Designing a nanobody against a plant ENTH domain

An exposed tryptophan, flanked by acidic and basic residues on a largely helical surface, marks this site on an ENTH domain-containing protein from a flowering plant. Nothing here is measured at the bench: both the structures and the changes in binding come from computation.

The target sequence: MRKQASSYLQDKYKTAKLALTDVTPAELLTEEATNNEPWGPDAKTMTKISEAAFDEEDYWRIVDVLHRRLRTLNQREWRQSYKALVLLEFLITHGPEETCDEFHCNINVIQEIGYMNHTDEKGFNWGACMKSKSERILELLNDKEKL

The starting nanobody: QVQLVESGGGLVQAGGSLRLSCAASGRTFSELAMGWFRQAPGKEREIVGAISSSGKRTYYADSVRGRVTISRDYAQNTVYLQMNSLKPEDTAVYYCAAGESFGGPPSRLIERAEYWGQGTQVTVSS

Structure prediction before any mutation:
Amino acid sequence: MRKQASSYLQDKYKTAKLALTDVTPAELLTEEATNNEPWGPDAKTMTKISEAAFDEEDYWRIVDVLHRRLRTLNQREWRQSYKALVLLEFLITHGPEETCDEFHCNINVIQEIGYMNHTDEKGFNWGACMKSKSERILELLNDKEKL
Amino acid sequence: QVQLVESGGGLVQAGGSLRLSCAASGRTFSELAMGWFRQAPGKEREIVGAISSSGKRTYYADSVRGRVTISRDYAQNTVYLQMNSLKPEDTAVYYCAAGESFGGPPSRLIERAEYWGQGTQVTVSS
């Protein structure tokens, strides 16, 4: 019952957002995957997003969320930027082939995310993780397979 | 730094066809999604359709689905809007737009376009 109450409130929020706005389930799931919660999305969530990306409408909505997260170089919400890189890498490797084409215009911002530094309350500096993920994505975007 | 110039508008009879062109200059054309929007007198600007930077994905508004086709020519840096079975309701100024993404709801697509052309008039007579 107590766990049900917290899950119930989250379900009511999702239901209200879907009913009262033009947000779709795929868009909402992508926003969840790139939120400010600690640690990145699980593989099941990323798999659902990558499968939804093959639908014409959902593809555009998923790409739009990722562009918004990448453009927000916000020191207070840096986890959103990091999770956007995590999901982008997953989509490049598991989603539609054209995914890379949508993000070539973001090379500069992806590089900038890789130079960010954040130290959490336990003293861990996330800059190395962000740099590593940024470099991996830039390598994937420069892959000559589609040239 | 991207400039967009529309052409191909004009007067056409109901049921007719028209092809609009949008020539792009400046930044690399292949990096941008392109879209067509229209605005009738006294109405808000609305999306007609969009095409991804790769050209492999398209989106069309329900009001025009099945009657229009968006395509792009990377050698000419040009996006086309082929319109068929035109109706008087299609009368509007048609604008070409470009940006990194045209996903999301129609109102957000208008807000997310970074570059706009000056527009070309399409008039459909009965």

Numbering runs sequentially along each chain, without an antibody scheme. At the start, the binder's CDR2 lies against the target's Trp60, Glu98 and Asp101, while CDR3 reaches its Asp64, His67 and Arg71. Each variant is made from, and compared with, the best design so far, called the current lead.

1. What happens with tyrosine in place of Arg108, in the binder's CDR3? The variant is predicted to bind worse, so the starting design stays. Arg108 forms a salt bridge with the target's Glu27, though it also lies near the like-charged Arg68. Neutral tyrosine cannot keep that bridge, which may explain the result, but the variant's placement is too uncertain to show its contacts.

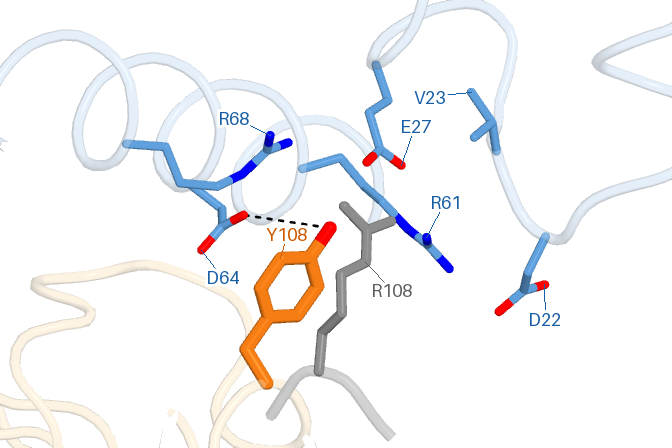
Tyrosine in place of Arg108 near the target's Glu27 and Arg68, with the old side chain gray, the new one orange and target residues blue. Only one of the repeated predictions is pictured each time, with dashes for its possible hydrogen bonds; only those that persist from model to model count as bonds in the text.

2. How does the binder fare with glycine in place of Glu31 in CDR1, arginine in place of Ser53 in CDR2 and phenylalanine in place of Ser101 in CDR3? It outperforms the start in silico and becomes the current lead. Ser101 only grazed the target, whereas Phe101 lies against its His67 and Arg71, both plausible partners for an aromatic ring. Gly31 gives up contact with the target's Cys105, as does the binder's Glu100, and Arg53 trades a hydrogen bond to the target's Asp101 backbone for glancing contacts. The binder's Gly104 gains a backbone hydrogen bond with the target's Trp60. No single substitution can be given the credit.

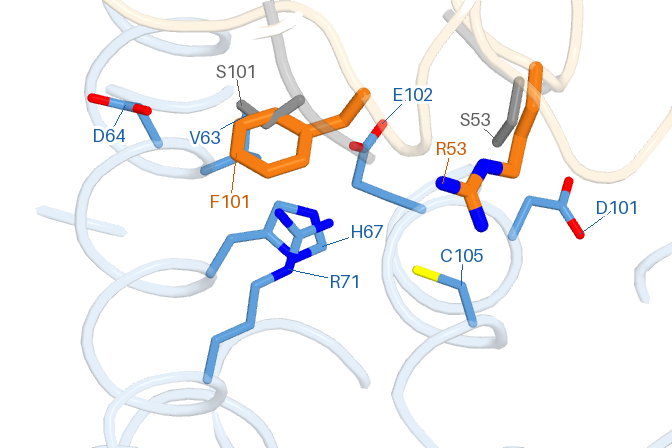
Phenylalanine in place of Ser101 and arginine in place of Ser53, with the target's His67, Arg71, Asp101 and Glu102.

3. What about tryptophan in place of Arg53, leucine in place of Phe102 and glycine in place of Arg108? Predicted binding is far worse, and all three are dropped. In the current lead, Arg108 pairs with the target's Glu27 and Asp64, while Arg53 and Phe102 make only light contact. Removing two positive charges beside acidic residues may be costly, but no reliable arrangement emerges to apportion blame.

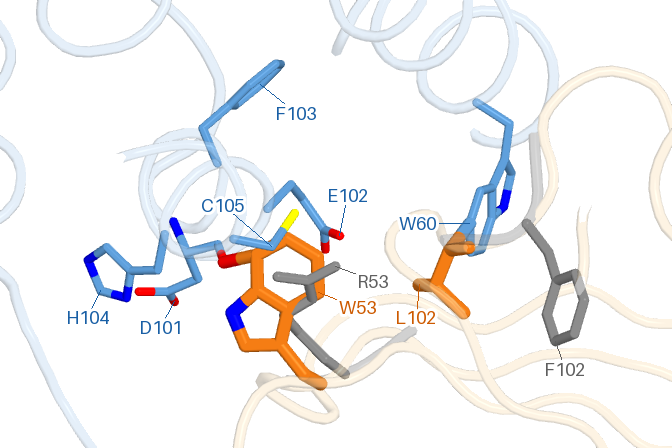
Tryptophan in place of Arg53 and leucine in place of Phe102, with the target's Trp60, Asp101 and Glu102.

4. What does aspartate in place of Glu100 do in CDR3? This variant underperforms badly in silico and is set aside. Glu100 rests against the target's Arg71 and forms a salt bridge with it. Aspartate keeps the charge but is one carbon shorter, so reach probably matters, although the new complex is not modelled with confidence.

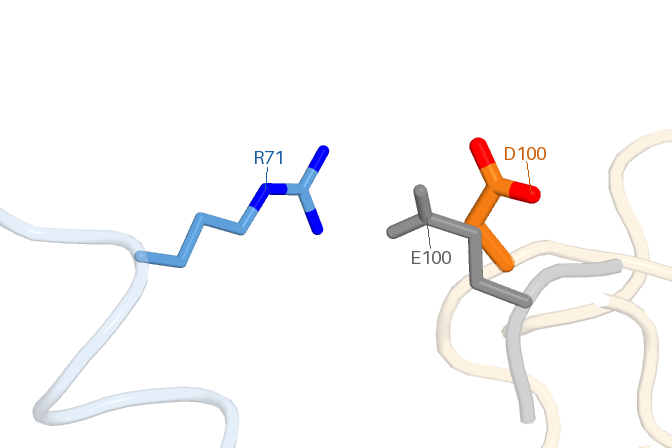
Aspartate in place of Glu100, with the target's Arg71.

5. And methionine in place of Phe102, also in CDR3? The binder is predicted to bind worse, so phenylalanine stays. Its ring only brushes the target's Trp60, and the flexible methionine leaves the binder without a dependable position. So light a contact does little to explain the loss.

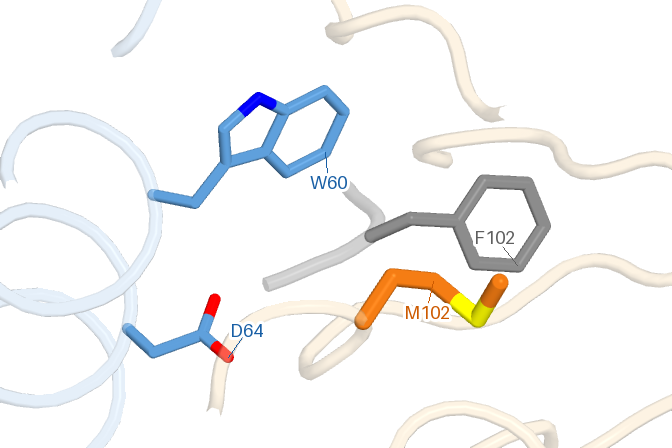
Methionine in place of Phe102, with the target's Trp60 and Asp64.

6. How does tyrosine in place of Phe102 compare? It is predicted to bind far worse, and the current lead stands. Only a hydroxyl is added to the ring skimming the target's Trp60, yet the docking becomes uncertain. The contacts offer no clear reason.

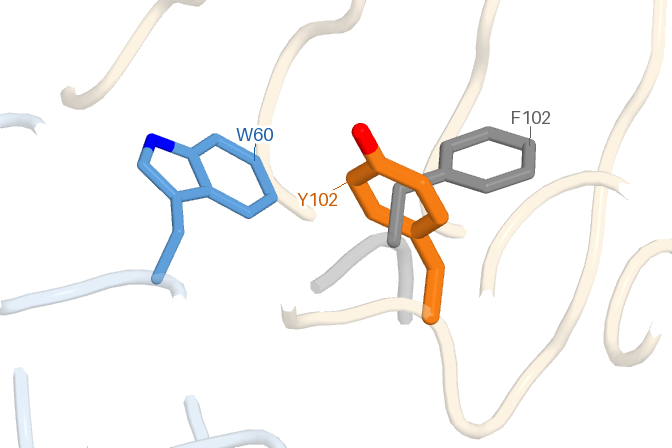
Tyrosine in place of Phe102, laid onto the earlier design's pose, with the target's Trp60.

7. What follows from asparagine in place of Arg57 in CDR2, with valine in place of Glu100 and histidine in place of Gly104 in CDR3? The combination underperforms by a wide margin in silico and is discarded. Arg57 hydrogen-bonds to the backbone of the target's Ala53, leans on its Tyr59 and pairs with its Glu98. The binder's Glu100 pairs with the target's Arg71, and Gly104 bonds backbone to backbone with the target's Trp60. With no trustworthy structure for the variant, losing salt bridges and crowding the loop are both possible causes.

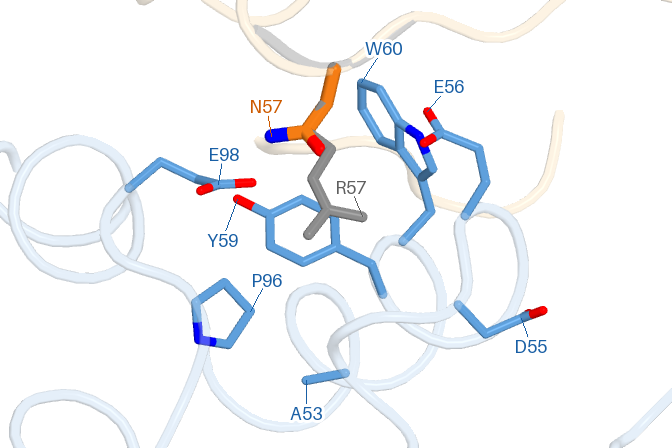
Asparagine in place of Arg57, laid onto the earlier design's pose, with the target's Ala53, Tyr59 and Glu98.

8. What comes of tryptophan in place of Leu109 in CDR3? The variant is predicted to bind better and takes over as the current lead. Leucine has no consistent contact with the target, but Trp109 settles against the target's Trp60. The larger ring system seems to span a gap and cover exposed aromatic surface.

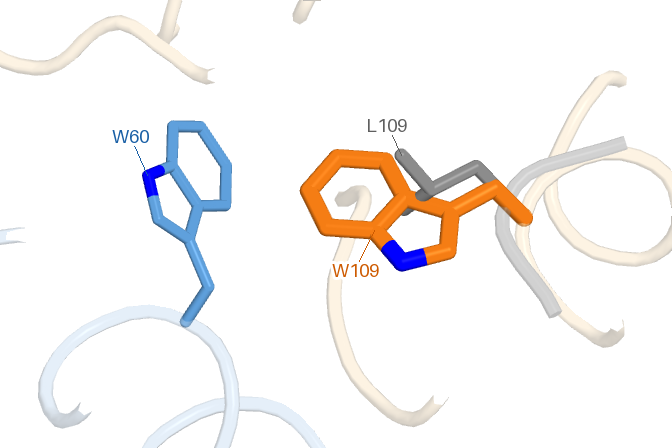
Tryptophan in place of Leu109, with the target's Trp60.

9. What is the effect of glycine in place of Ser54 in CDR2? It outperforms the current lead in silico and is carried forward. Serine sits against the target's Asp101; glycine hardly meets it, and the binder shifts. The binder's Arg53 now pairs with the target's Asp64 and rests on its His67, while the binder's Lys56 reaches the target's Asp101. In exchange, the binder's Tyr59 and Gly104 lose their contacts with the target's Trp60, and its Pro105 leaves the target's Asp22. Removing a side chain apparently lets the neighbours find better partners.

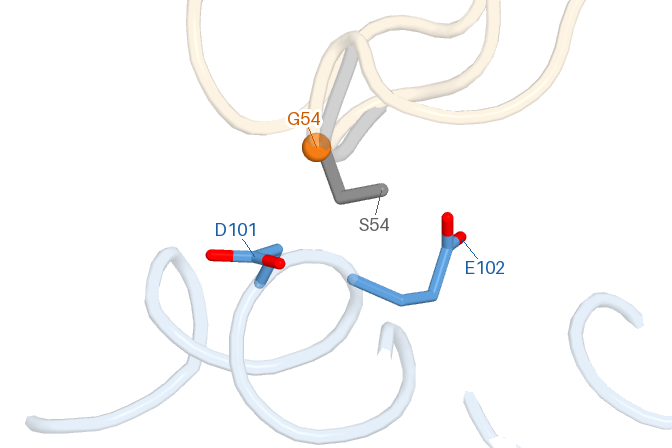
Glycine in place of Ser54, the old binder laid onto the new pose, with the target's Asp101 and Glu102.

10. How does glycine in place of Arg108 do by itself? Far worse binding is predicted, so arginine is kept. In the shifted pose, Arg108 forms a salt bridge with the target's Asp22, while glycine makes no lasting contact. The binder's Arg53 also loses the target's Asp64, and new contacts from the binder's Tyr59, Pro105 and Arg112 do not compensate. Together with the tyrosine variant, this suggests that a long, positive side chain suits position 108.

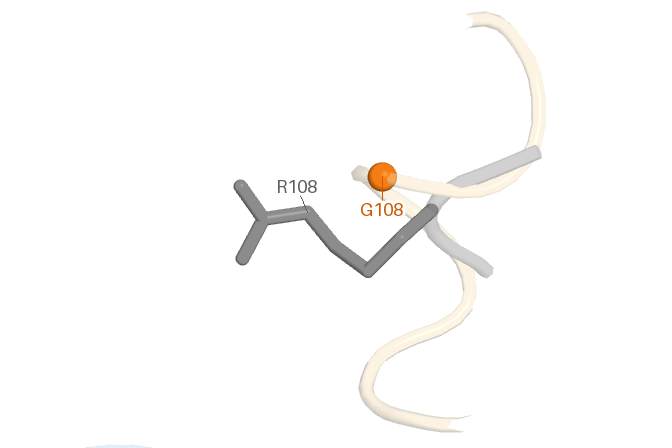
Glycine in place of Arg108, with the old binder laid onto the new pose.

11. What about threonine in place of Ser30, lysine in place of Arg53 and phenylalanine in place of Arg57? The variant falls far short of the current lead in silico and is not kept. Ser30, in CDR1, is marginal, but Arg53 bridges the target's Asp64 and Glu102, and Arg57 pairs with its Glu98 while lying along its Tyr59 and Trp60. Lysine lacks arginine's broad, flat tip, and phenylalanine has no charge. Either could matter, but the variant's placement is unresolved.

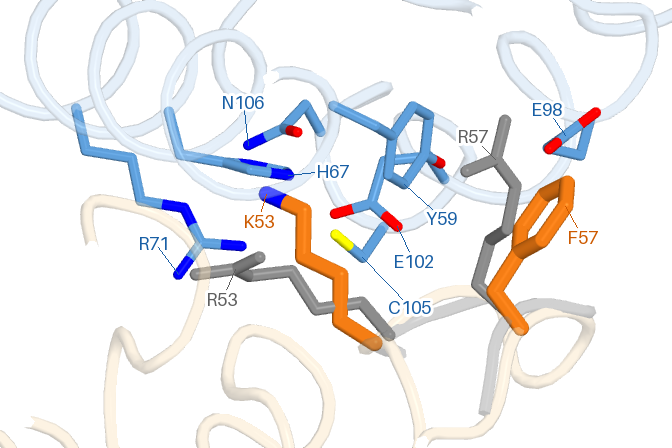
Lysine in place of Arg53 and phenylalanine in place of Arg57, laid onto the earlier design's pose, with the target's Tyr59, His67, Glu98 and Glu102.

12. What does threonine in place of Ser52 do in CDR2? Predicted binding is about the same, and serine stays. Both small residues rest against the target's Trp60, so the extra methyl seems tolerated. Elsewhere, the binder's Arg27 gains a salt bridge with the target's Glu112, while the binder's Arg57 slips off the target's Trp60.

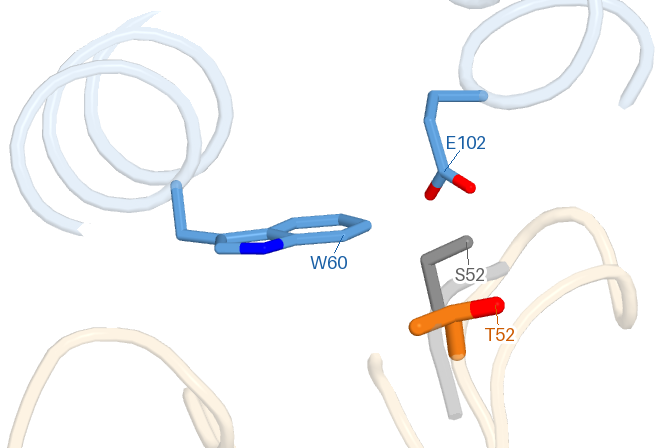
Threonine in place of Ser52, with the target's Trp60 and Glu102.

13. And histidine in place of Ser30, asparagine in place of Ser52 and alanine in place of Gly103? Together they are predicted to bind far worse, leaving the current lead unchanged. Ser30 skims the target's Cys105, Ser52 meets its Trp60, and the backbone of Gly103, in CDR3, hydrogen-bonds to its Asp64. Each substitution adds bulk, so crowding is plausible, but no credible structure confirms it or singles one out.

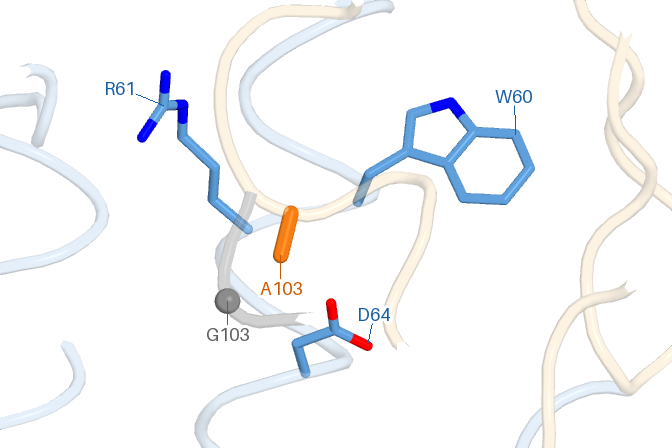
Alanine in place of Gly103, laid onto the earlier design's pose, with the target's Trp60, Arg61 and Asp64.

14. What happens with lysine in place of Gly54? The variant underperforms heavily in silico, and glycine remains. Where glycine makes only faint contact, lysine forms salt bridges with the target's Asp101 and Glu145. However, the binder moves: its Arg53 loses the target's Asp64 and His67, and its Lys56 leaves the target's Asp101. These are the contacts gained when serine was removed, suggesting that a side chain here costs more than it brings.

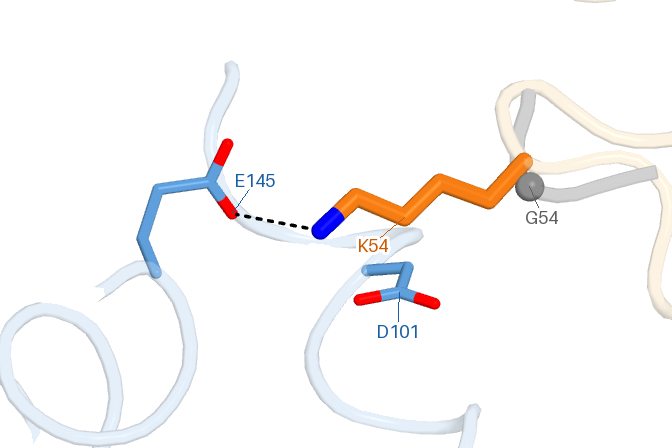
Lysine in place of Gly54, the old binder laid onto the new pose, with the target's Asp101 and Glu145.

15. What does proline in place of Phe102 bring? This variant is predicted to bind better and becomes the current lead. Both residues only graze the target's Asp64, so contacts do not explain the gain. Proline may hold CDR3 in a useful shape, a backbone restraint that methionine and tyrosine cannot provide.

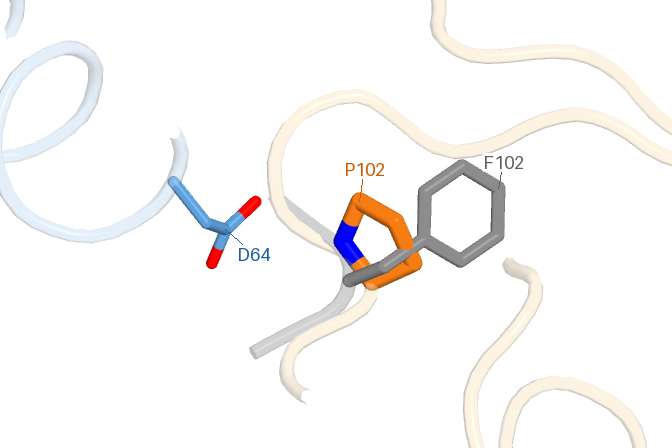
Proline in place of Phe102, with the target's Asp64.

That variant is the best overall, carrying Gly31, Arg53, Gly54, Phe101, Pro102 and Trp109. It is predicted to bind far better than the start, with a confidently modelled interface.

The final sequence: QVQLVESGGGLVQAGGSLRLSCAASGRTFSGLAMGWFRQAPGKEREIVGAISRGGKRTYYADSVRGRVTISRDYAQNTVYLQMNSLKPEDTAVYYCAAGEFPGGPPSRWIERAEYWGQGTQVTVSS

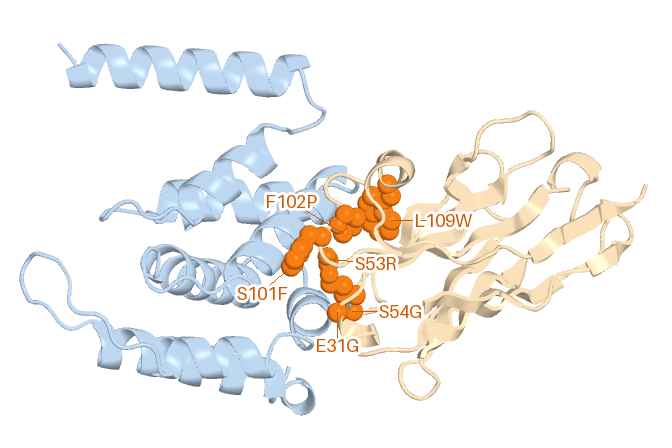
The final complex, with the target pale blue, the binder pale orange and side chains that differ from the start as orange spheres.

What does this target want from a binder? The predictions favor covering its Trp60 with a large aromatic at binder position 109, supported by a small residue at 52 and by Arg57 and Pro106. They favor long, positive side chains facing its acidic residues: Arg53 to Asp64 and Glu102, Lys56 to Asp101, Arg57 to Glu98, and Arg108 and Arg112 to Asp22. The target's Arg71 is met by the binder's full-length Glu100 and by Phe101, which also covers the target's His67 and Arg68. Support for Arg53, Arg57 and Phe101 comes from contacts and combined substitutions only.

The predictions also favor glycine at binder position 54 and proline at 102, probably for fit and loop shape. They argue against shortening Glu100, removing Arg108, putting methionine or tyrosine at 102, or adding a side chain at 54, even one that makes salt bridges of its own.